Student: The target is a bacterial DsrE/DsrF-like family protein: MVYHADFGDPNRFNQMLTNISNRLSVYDNDPFKVKILVVAHGAGVQFFLKDLEGTPWANAQYDREAIFSRVKQLAPLGVEYYLCEITFTRNNIPKDKLRPNEFLKWVPSGVGALGELQAKGYAYIKVG

The starting nanobody, numbered sequentially along the chain, is: EVQLVESGGGLVQAGGSLRLSCVASGITLGHRVVAWYRQPPGNERDWVATIYDDVIQYADSVKGRFTVSRDNAKNTLYLQMNSLEPEDTATYYCWDRSADIWGQGTLVTVSS

Modelled complex:
């Protein structure tokens, strides 16, 4: 399955993480039984940054650490996170603003990665 | 050749402790999703715990009794099992997700 995180609404992002958690629990949290990918694009990248200073989302008000704690807890359960490089370039966000977690991976284009994953048989899941 | 080799299994009385090892060759365990599974006699293989960098998740049945650790210098994953119960009797396997390889397993028998 692949989730497209292209939105900046923290409630919708939390809903996505809950949906993912519920999906994992159907497989007993067993990372062998299911593989889930999240492709972050556009405003969706904000949830993976160290801080929002100097970004278009600098004035966003939500508990960023609580959200990222949920992101971290899902990684060993079989969730992979891909960050769109073009989004960082277009918004003048330096790559070193990404949180320094090895489970966060780069793709050249978020839309391109979604196309390639669906061609490989991943089911696309829209949140919202 | 990529290999995972489990060891440290044996017979232990209920309430006892045992430490399993999973030695990797052909891959370096750092920055990889690596997990412990167990297969009780006559049953399906069950997930036990997964480590990815410094984040560890445990199955509810072992939480608080089992601890995963990794020694990067020895390229070895450990499973420390405390307060063992007869229900913990199984063949224990390690699994590397990226290579999709399993070890051959090590048998743990917990007697009452």
């Amino acid at each position: 399955m692949v989730y497209h995180a292209d939105f900046g609404d923290p409630n919708r992002f939390n809903q996505m993480l809950t949906n993912i958690s519920n999906r994992l629990s159907v497989y007993d949290n067993d990372p062998f039984k299911v593989k889930i990918l999240v492709v972050a694009h556009g405003a969706g990248v904000q949830f993976f940054l160290k801080d929002l200073e100097g970004t278009p989302w600098a004035n966003a008000q939500y508990d960023r650490e609580a959200i990222f704690s949920r992101v971290k807890q899902l990684a060993p359960l079989g969730v992979e996170y891909y960050l769109c490089e073009i989004t960082f370039t277009r918004n003048n966000i330096p790559k070193d603003k990404l949180r320094p977690n090895e489970f966060l991976k780069w793709v050249p284009s978020g839309v391109g990665a979604l196309g390639e994953l669906q061609a490989k048989g991943y089911a696309y899941i829209k949140v919202g | 050749e990529v290999q995972l080799v489990e060891s440290g299994g044996g017979l232990v009385q209920a309430g006892g402790s045992l430490r399993l090892s999973c030695v990797a060759s052909g891959i370096t365990l750092g920055h990889r999703v690596v997990a412990w599974y167990r297969q009780p006699p006559g049953n399906e293989r069950d997930w036990v715990a997964t480590i990815y960098d410094d984040v560890i998740q445990y199955a509810d049945s072992v939480k608080g009794r089992f601890t995963v650790s990794r020694d990067n210098a020895k390229n070895t994953l450990y499973l420390q099992m405390n307060s063992l119960e007869p229900e913990d009797t199984a063949t224990y396997y390690c699994w590397d997700r990226s290579a999709d390889i399993w070890g051959q397993g090590t048998l743990v028998t917990v007697s009452s």

Tutor: All the structures and outcomes here are model predictions, untested by experiment.

Student: What does I56T do in the binder's CDR2, where I56 has no steady target contact?

Tutor: It is predicted to be tolerated, and the template stays unchanged. Threonine only grazes the target's Q73, so this position probably contributes little.

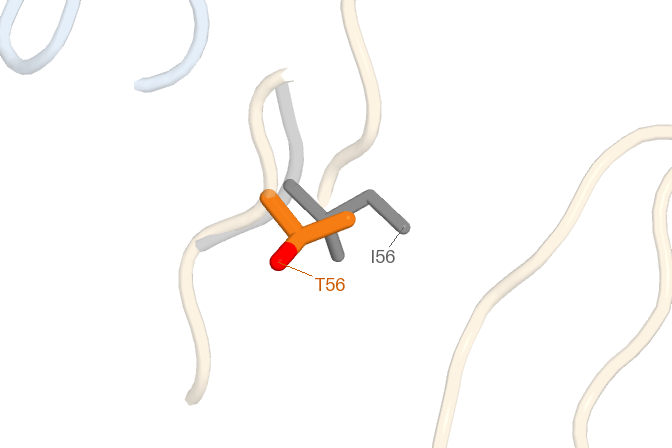
I56T is shown without target neighbours; close-ups use gray for old side chains, orange for new ones and blue for the target. In every panel, a dashed line is a polar contact in that particular model; only those that persist from model to model count as bonds in the text.

Student: And Y52V? This CDR2 tyrosine rests against the target's A75, P76 and F103.

Tutor: The calculation favors it, making this the template. Valine keeps those contacts, while the binder's D53 gains a hydrogen bond to the target's E102 backbone and its R97 loses one to the G78 backbone. A compact hydrophobic side chain may let the loop settle closer.

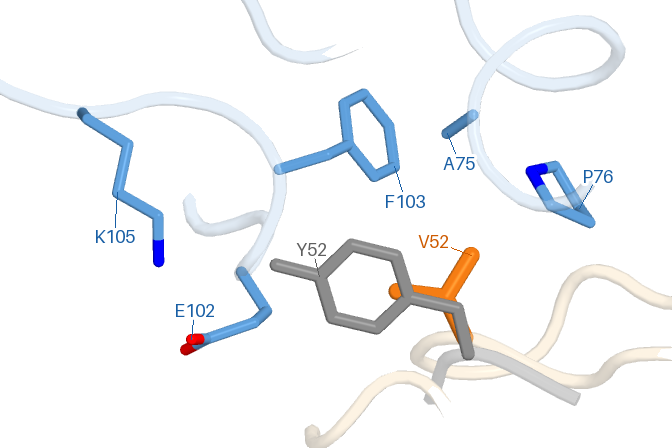
Y52V is shown with the target's A75, P76, E102, F103 and K105.

Student: What about D53V, replacing the aspartate that touches E102 and bonds to its backbone?

Tutor: That design comes out behind. Valine still touches the target's E102, but its side chain cannot hydrogen-bond, which probably explains the cost.

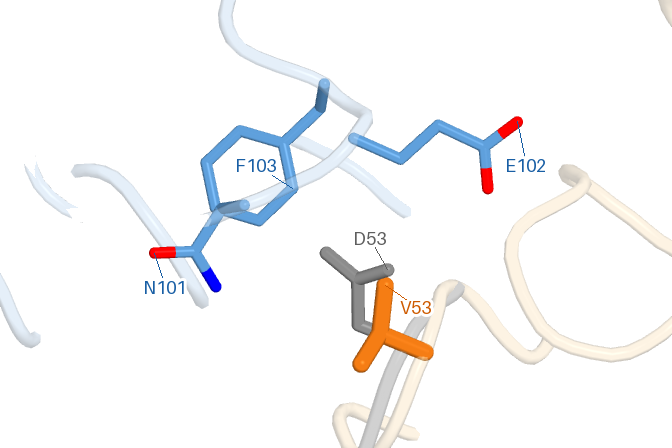
D53V is shown with the target's N101, E102 and F103.

Student: How does T50F/V52R fare? In CDR2, T50 touches the target's P31 and P76, and V52 touches A75, P76 and F103.

Tutor: It is predicted to be severely damaging, with no reliable placement of the binder. Both replacements are bulky, and arginine brings charge to a hydrophobic patch, but either mutation could be responsible.

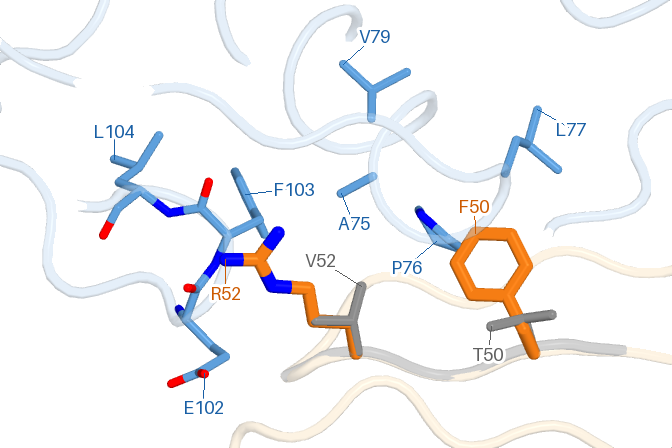
T50F/V52R is overlaid on the template's pose near the target's A75, P76, L77 and F103.

Student: In CDR3, R97 lies against the target's G78 and forms a salt bridge with E80. What does R97T do?

Tutor: The calculation disfavors it. Threonine makes no lasting target contact, presumably because it lacks arginine's reach and charge.

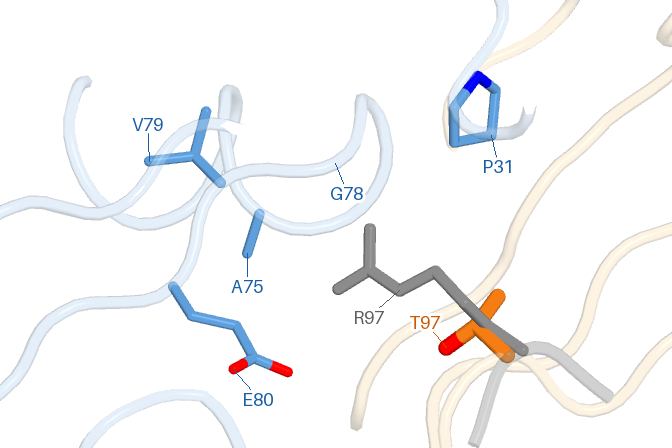
R97T is shown with the target's P31, G78 and E80.

Student: And H31Y/D53N? H31 in CDR1 touches the target's E102, as does D53, with its bond to that backbone.

Tutor: The pair falls behind in the prediction. Y31 still touches E102, while N53 trades its E102 contacts for a hydrogen bond to the target's N101. The binder's R97 regains its G78 backbone bond. Losing the E102 bond may matter, though the mutations cannot be separated.

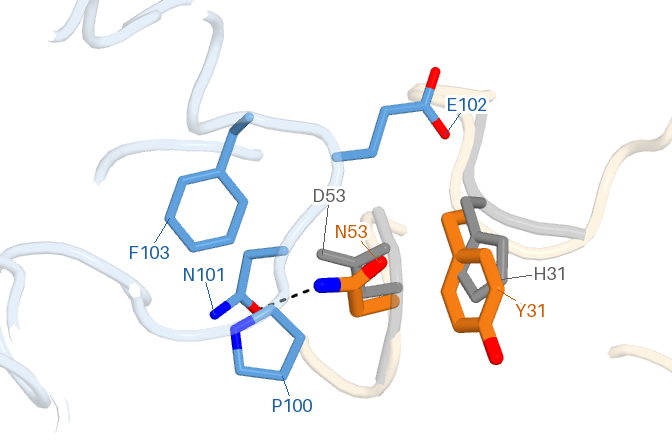
H31Y/D53N is shown with the target's P100, N101, E102 and F103.

Student: What about H31N/S98H? H31 touches the target's E102, and S98 in CDR3 has no steady partner.

Tutor: This is predicted to be advantageous, and both mutations enter the template. N31 keeps the E102 contact and H98 finds no stable partner, so their contacts do not explain the gain, and neither can be credited alone.

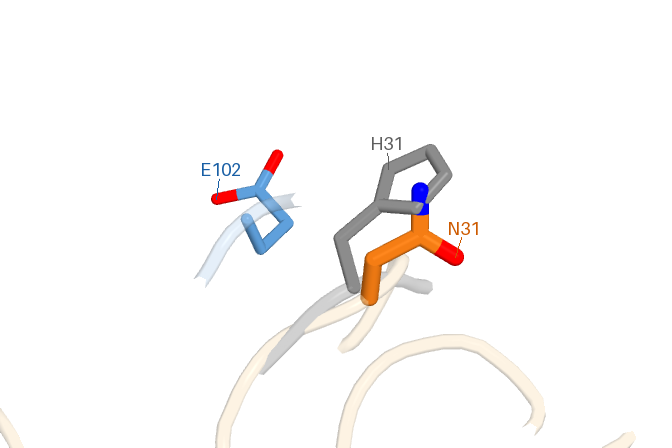
H31N is shown with the target's E102.

Student: V55 in CDR2 sits against the target's K72, Q73 and P76. What happens with V55I?

Tutor: It comes out level, so valine stays. Isoleucine keeps those contacts and also reaches the target's F103. There seems to be room for an extra carbon, but little reward.

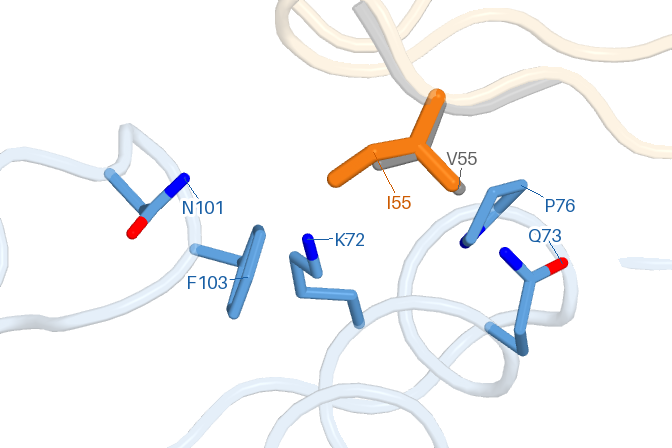
V55I is shown with the target's K72, Q73, P76 and F103.

Student: And R97V? In this template, R97 hydrogen-bonds to the target's backbone at P31 and V34.

Tutor: The mutation is predicted to be damaging. Valine has no steady target contact, and the binder's W95 loses touch with P31. Like threonine, valine is probably too short to span the gap.

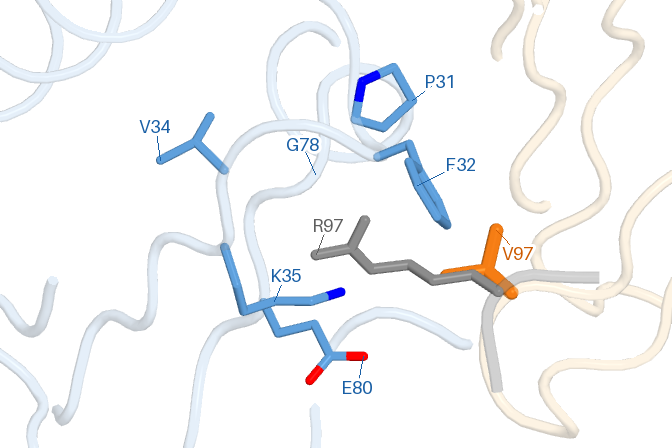
R97V is shown with the target's P31, F32, V34 and K35.

Student: How about V52S/W95K? V52 meets the target's A75, P76 and F103, while W95 in CDR3 covers P31 and F32.

Tutor: The calculation strongly disfavors it. S52 loses F103 and K95 loses P31. The binder's Y37 also loses its bond to the F32 backbone, and D53 loses its E102 contacts. Both mutations put polar groups against hydrophobic surfaces, so either or both may be costly.

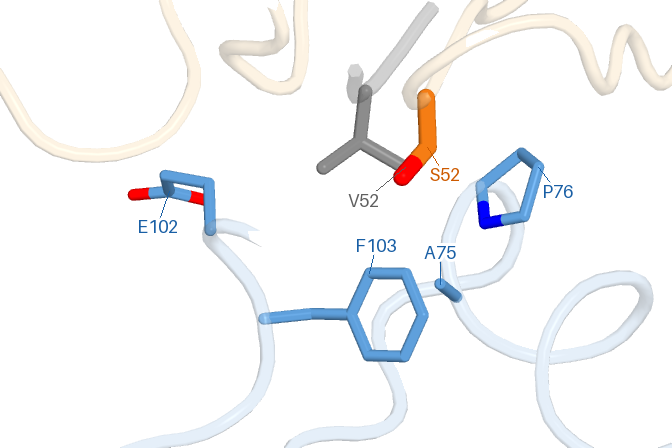
V52S is shown with the target's A75, P76, E102 and F103.

Student: What does D53N/I56W do? D53 now touches the target's N101, E102 and F103, bonding to N101 and the E102 backbone. I56 only brushes Q73 and P76.

Tutor: It comes out far behind. N53 keeps the E102 backbone bond but loses the N101 bond and the F103 contact, while W56 remains peripheral. The weaker network at 53 is a plausible cause, although tryptophan may contribute.

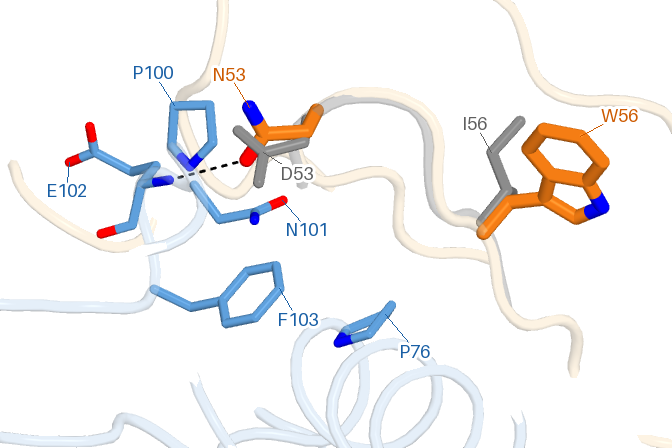
D53N/I56W is shown with the target's P76, N101, E102 and F103.

Student: And V55Y, at the valine beside the target's K72, Q73 and P76?

Tutor: This is predicted to be highly damaging. Tyrosine reaches F103 and hydrogen-bonds to N101, and the binder's R97 regains G78 and its E80 salt bridge. However, Y55 loses Q73, the binder's Q57 loses a hydrogen bond to Q73, and D53 no longer nestles against N101. The ring probably crowds its neighbours out of position.

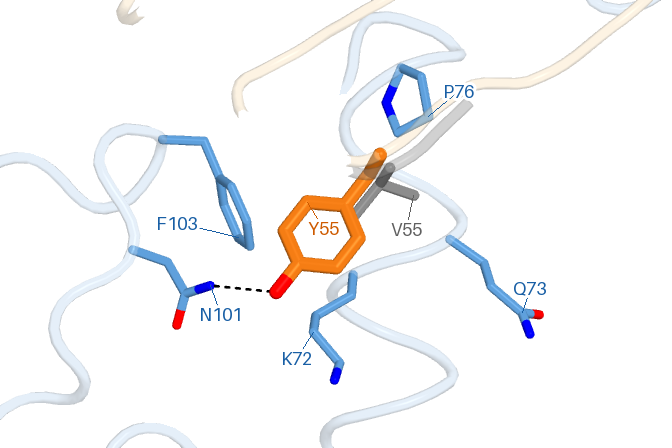
V55Y is shown with the target's K72, Q73, P76, N101 and F103.

Student: What about D53R, given the aspartate's bonds to N101 and the E102 backbone?

Tutor: It is heavily disfavored, and the binding pose becomes uncertain. Although the target's E102 is acidic, a long positive side chain apparently cannot replace aspartate's short-range hydrogen bonds.

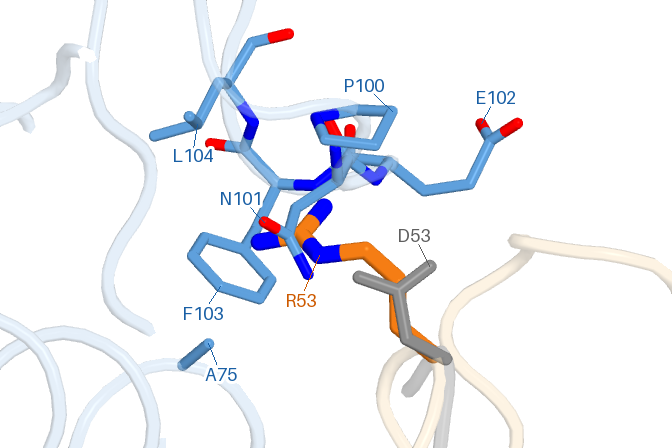
D53R is overlaid on the template's pose near the target's N101, E102 and F103.

Student: V33 in CDR1 has no steady target contact. How does V33N fare?

Tutor: It comes out ahead and becomes the template. Asparagine only skims the target's A75 and E102, but the binder's H98 gains a hydrogen bond to E102, while W95 loses P31. The benefit may be indirect, through repositioning of CDR3.

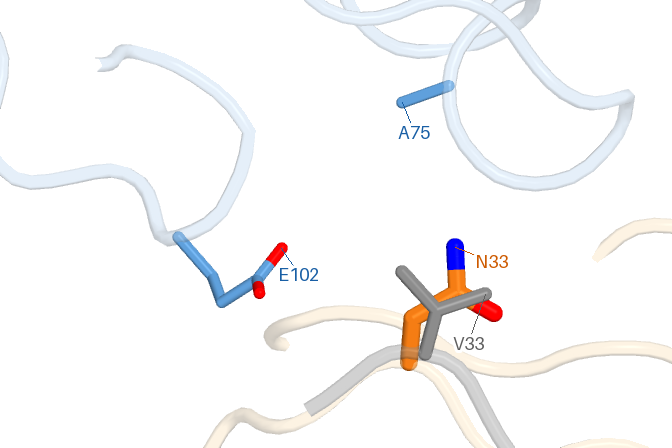
V33N is shown with the target's A75 and E102.

Student: And D53N/Q57R? D53 bonds to the target's N101 and E102. Q57, also in CDR2, bonds to Q73's side chain and backbone and touches P76 and L77.

Tutor: The prediction puts it far behind, without a dependable pose. Both mutations alter hydrogen-bonding residues, which may unsettle CDR2. Every design containing D53N has fallen behind, but always with another mutation, so its share is uncertain.

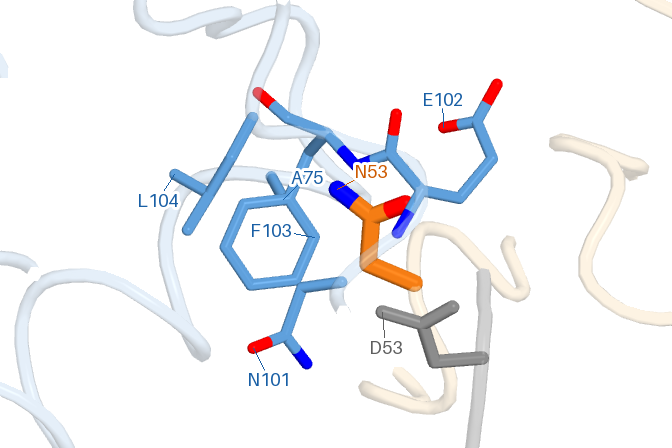
D53N is overlaid on the template's pose near the target's N101, E102 and F103.

Student: What does R97F do to the residue bonding with the target's P31 and V34 backbone?

Tutor: It is predicted to be very damaging, leaving no convincing arrangement of the complex. Phenylalanine cannot supply those hydrogen bonds, and its bulk apparently does not compensate in this template.

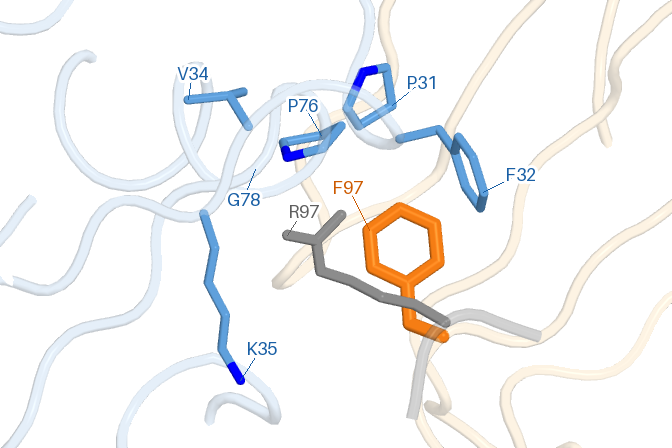
R97F is overlaid on the template's pose near the target's P31, F32, V34 and K35.

Student: How about N33M/R97Y? N33 skims the target's A75 and E102, and R97 has those same backbone bonds.

Tutor: The pair is predicted to be tolerated, leaving the template unchanged. M33 rests on the target's P31 and P76, and Y97 on P31 and K35. The binder's W95 recovers P31, while H98 loses its E102 bond. New packing may offset lost hydrogen bonds, but whether methionine or tyrosine's hydroxyl explains the contrast with R97F is unresolved.

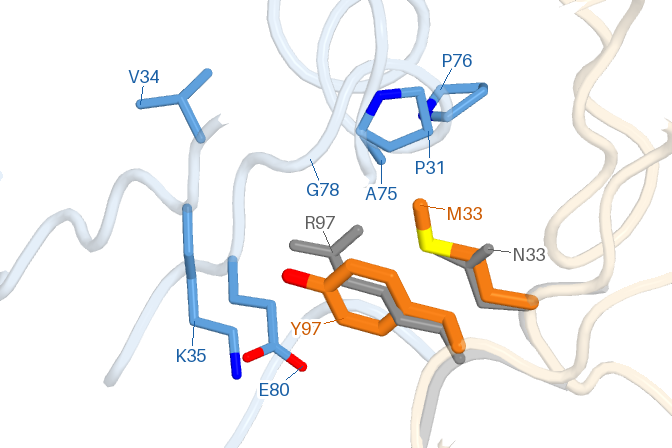
N33M/R97Y is shown with the target's P31, V34, K35 and P76.

Student: And N31V, where asparagine touches the target's E102?

Tutor: The calculation is indifferent, so asparagine stays. Valine touches E102 too, suggesting that this contact needs no polar group.

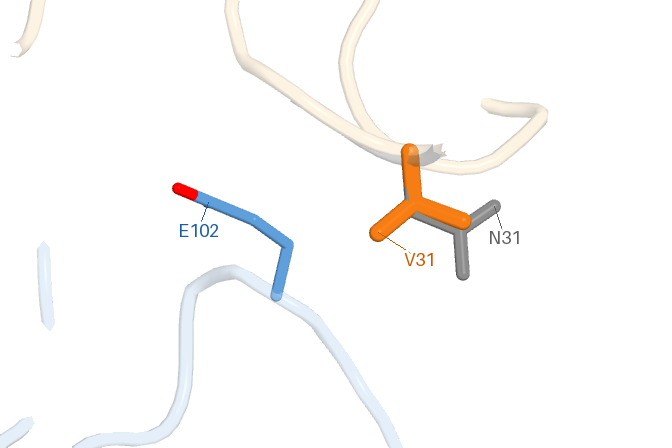
N31V is shown with the target's E102.

Student: What about I56F? I56 only brushes the target's Q73 and P76.

Tutor: It comes out even and is not kept. Phenylalanine just grazes P76, again suggesting a peripheral position.

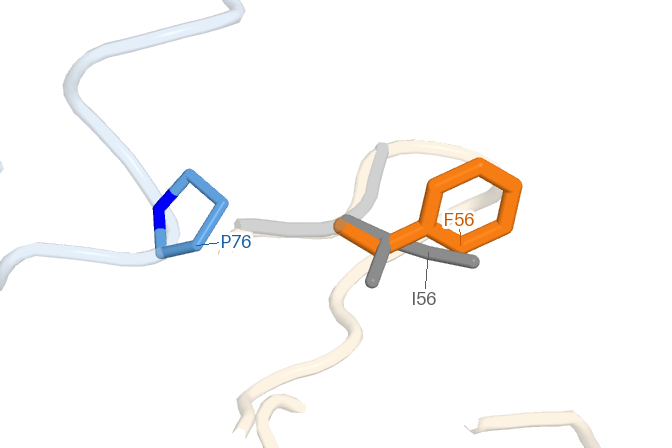
I56F is shown with the target's P76.

Student: Which design is best overall?

Tutor: The template carrying H31N/V33N/Y52V/S98H, which comes out far ahead of the start and has a confidently predicted interface: EVQLVESGGGLVQAGGSLRLSCVASGITLGNRNVAWYRQPPGNERDWVATIVDDVIQYADSVKGRFTVSRDNAKNTLYLQMNSLEPEDTATYYCWDRHADIWGQGTLVTVSS

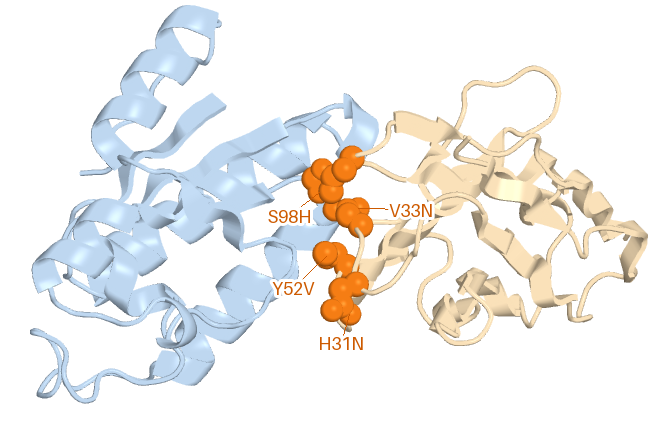
The final complex shows the target in pale blue and the binder in pale orange, with mutated side chains as orange spheres.

Student: What does this target want from a binder?

Tutor: The predictions favor compact CDR2 side chains around the target's P76 and F103: T50, hydrophobic V52, and valine or isoleucine at 55. Beside them, the binder's D53 hydrogen-bonds to N101 and the E102 backbone, and Q57 to Q73.

The binder's aromatic Y37, W47, W95 and W102 cover the target's stretch from N29 to F32, although only W95 is probed, and only in a pair. R97 reaches the target's P31 and V34 backbone, and with N33 present, H98 bonds to E80 and E102. Positions 31 and 56 look more permissive.

The calculations argue against replacing D53, placing tyrosine at 55, or swapping R97 alone for a short or purely hydrophobic residue. Paired mutations also suggest caution with added bulk or polarity at 50 and 52, and with positive charge at 57 or 95.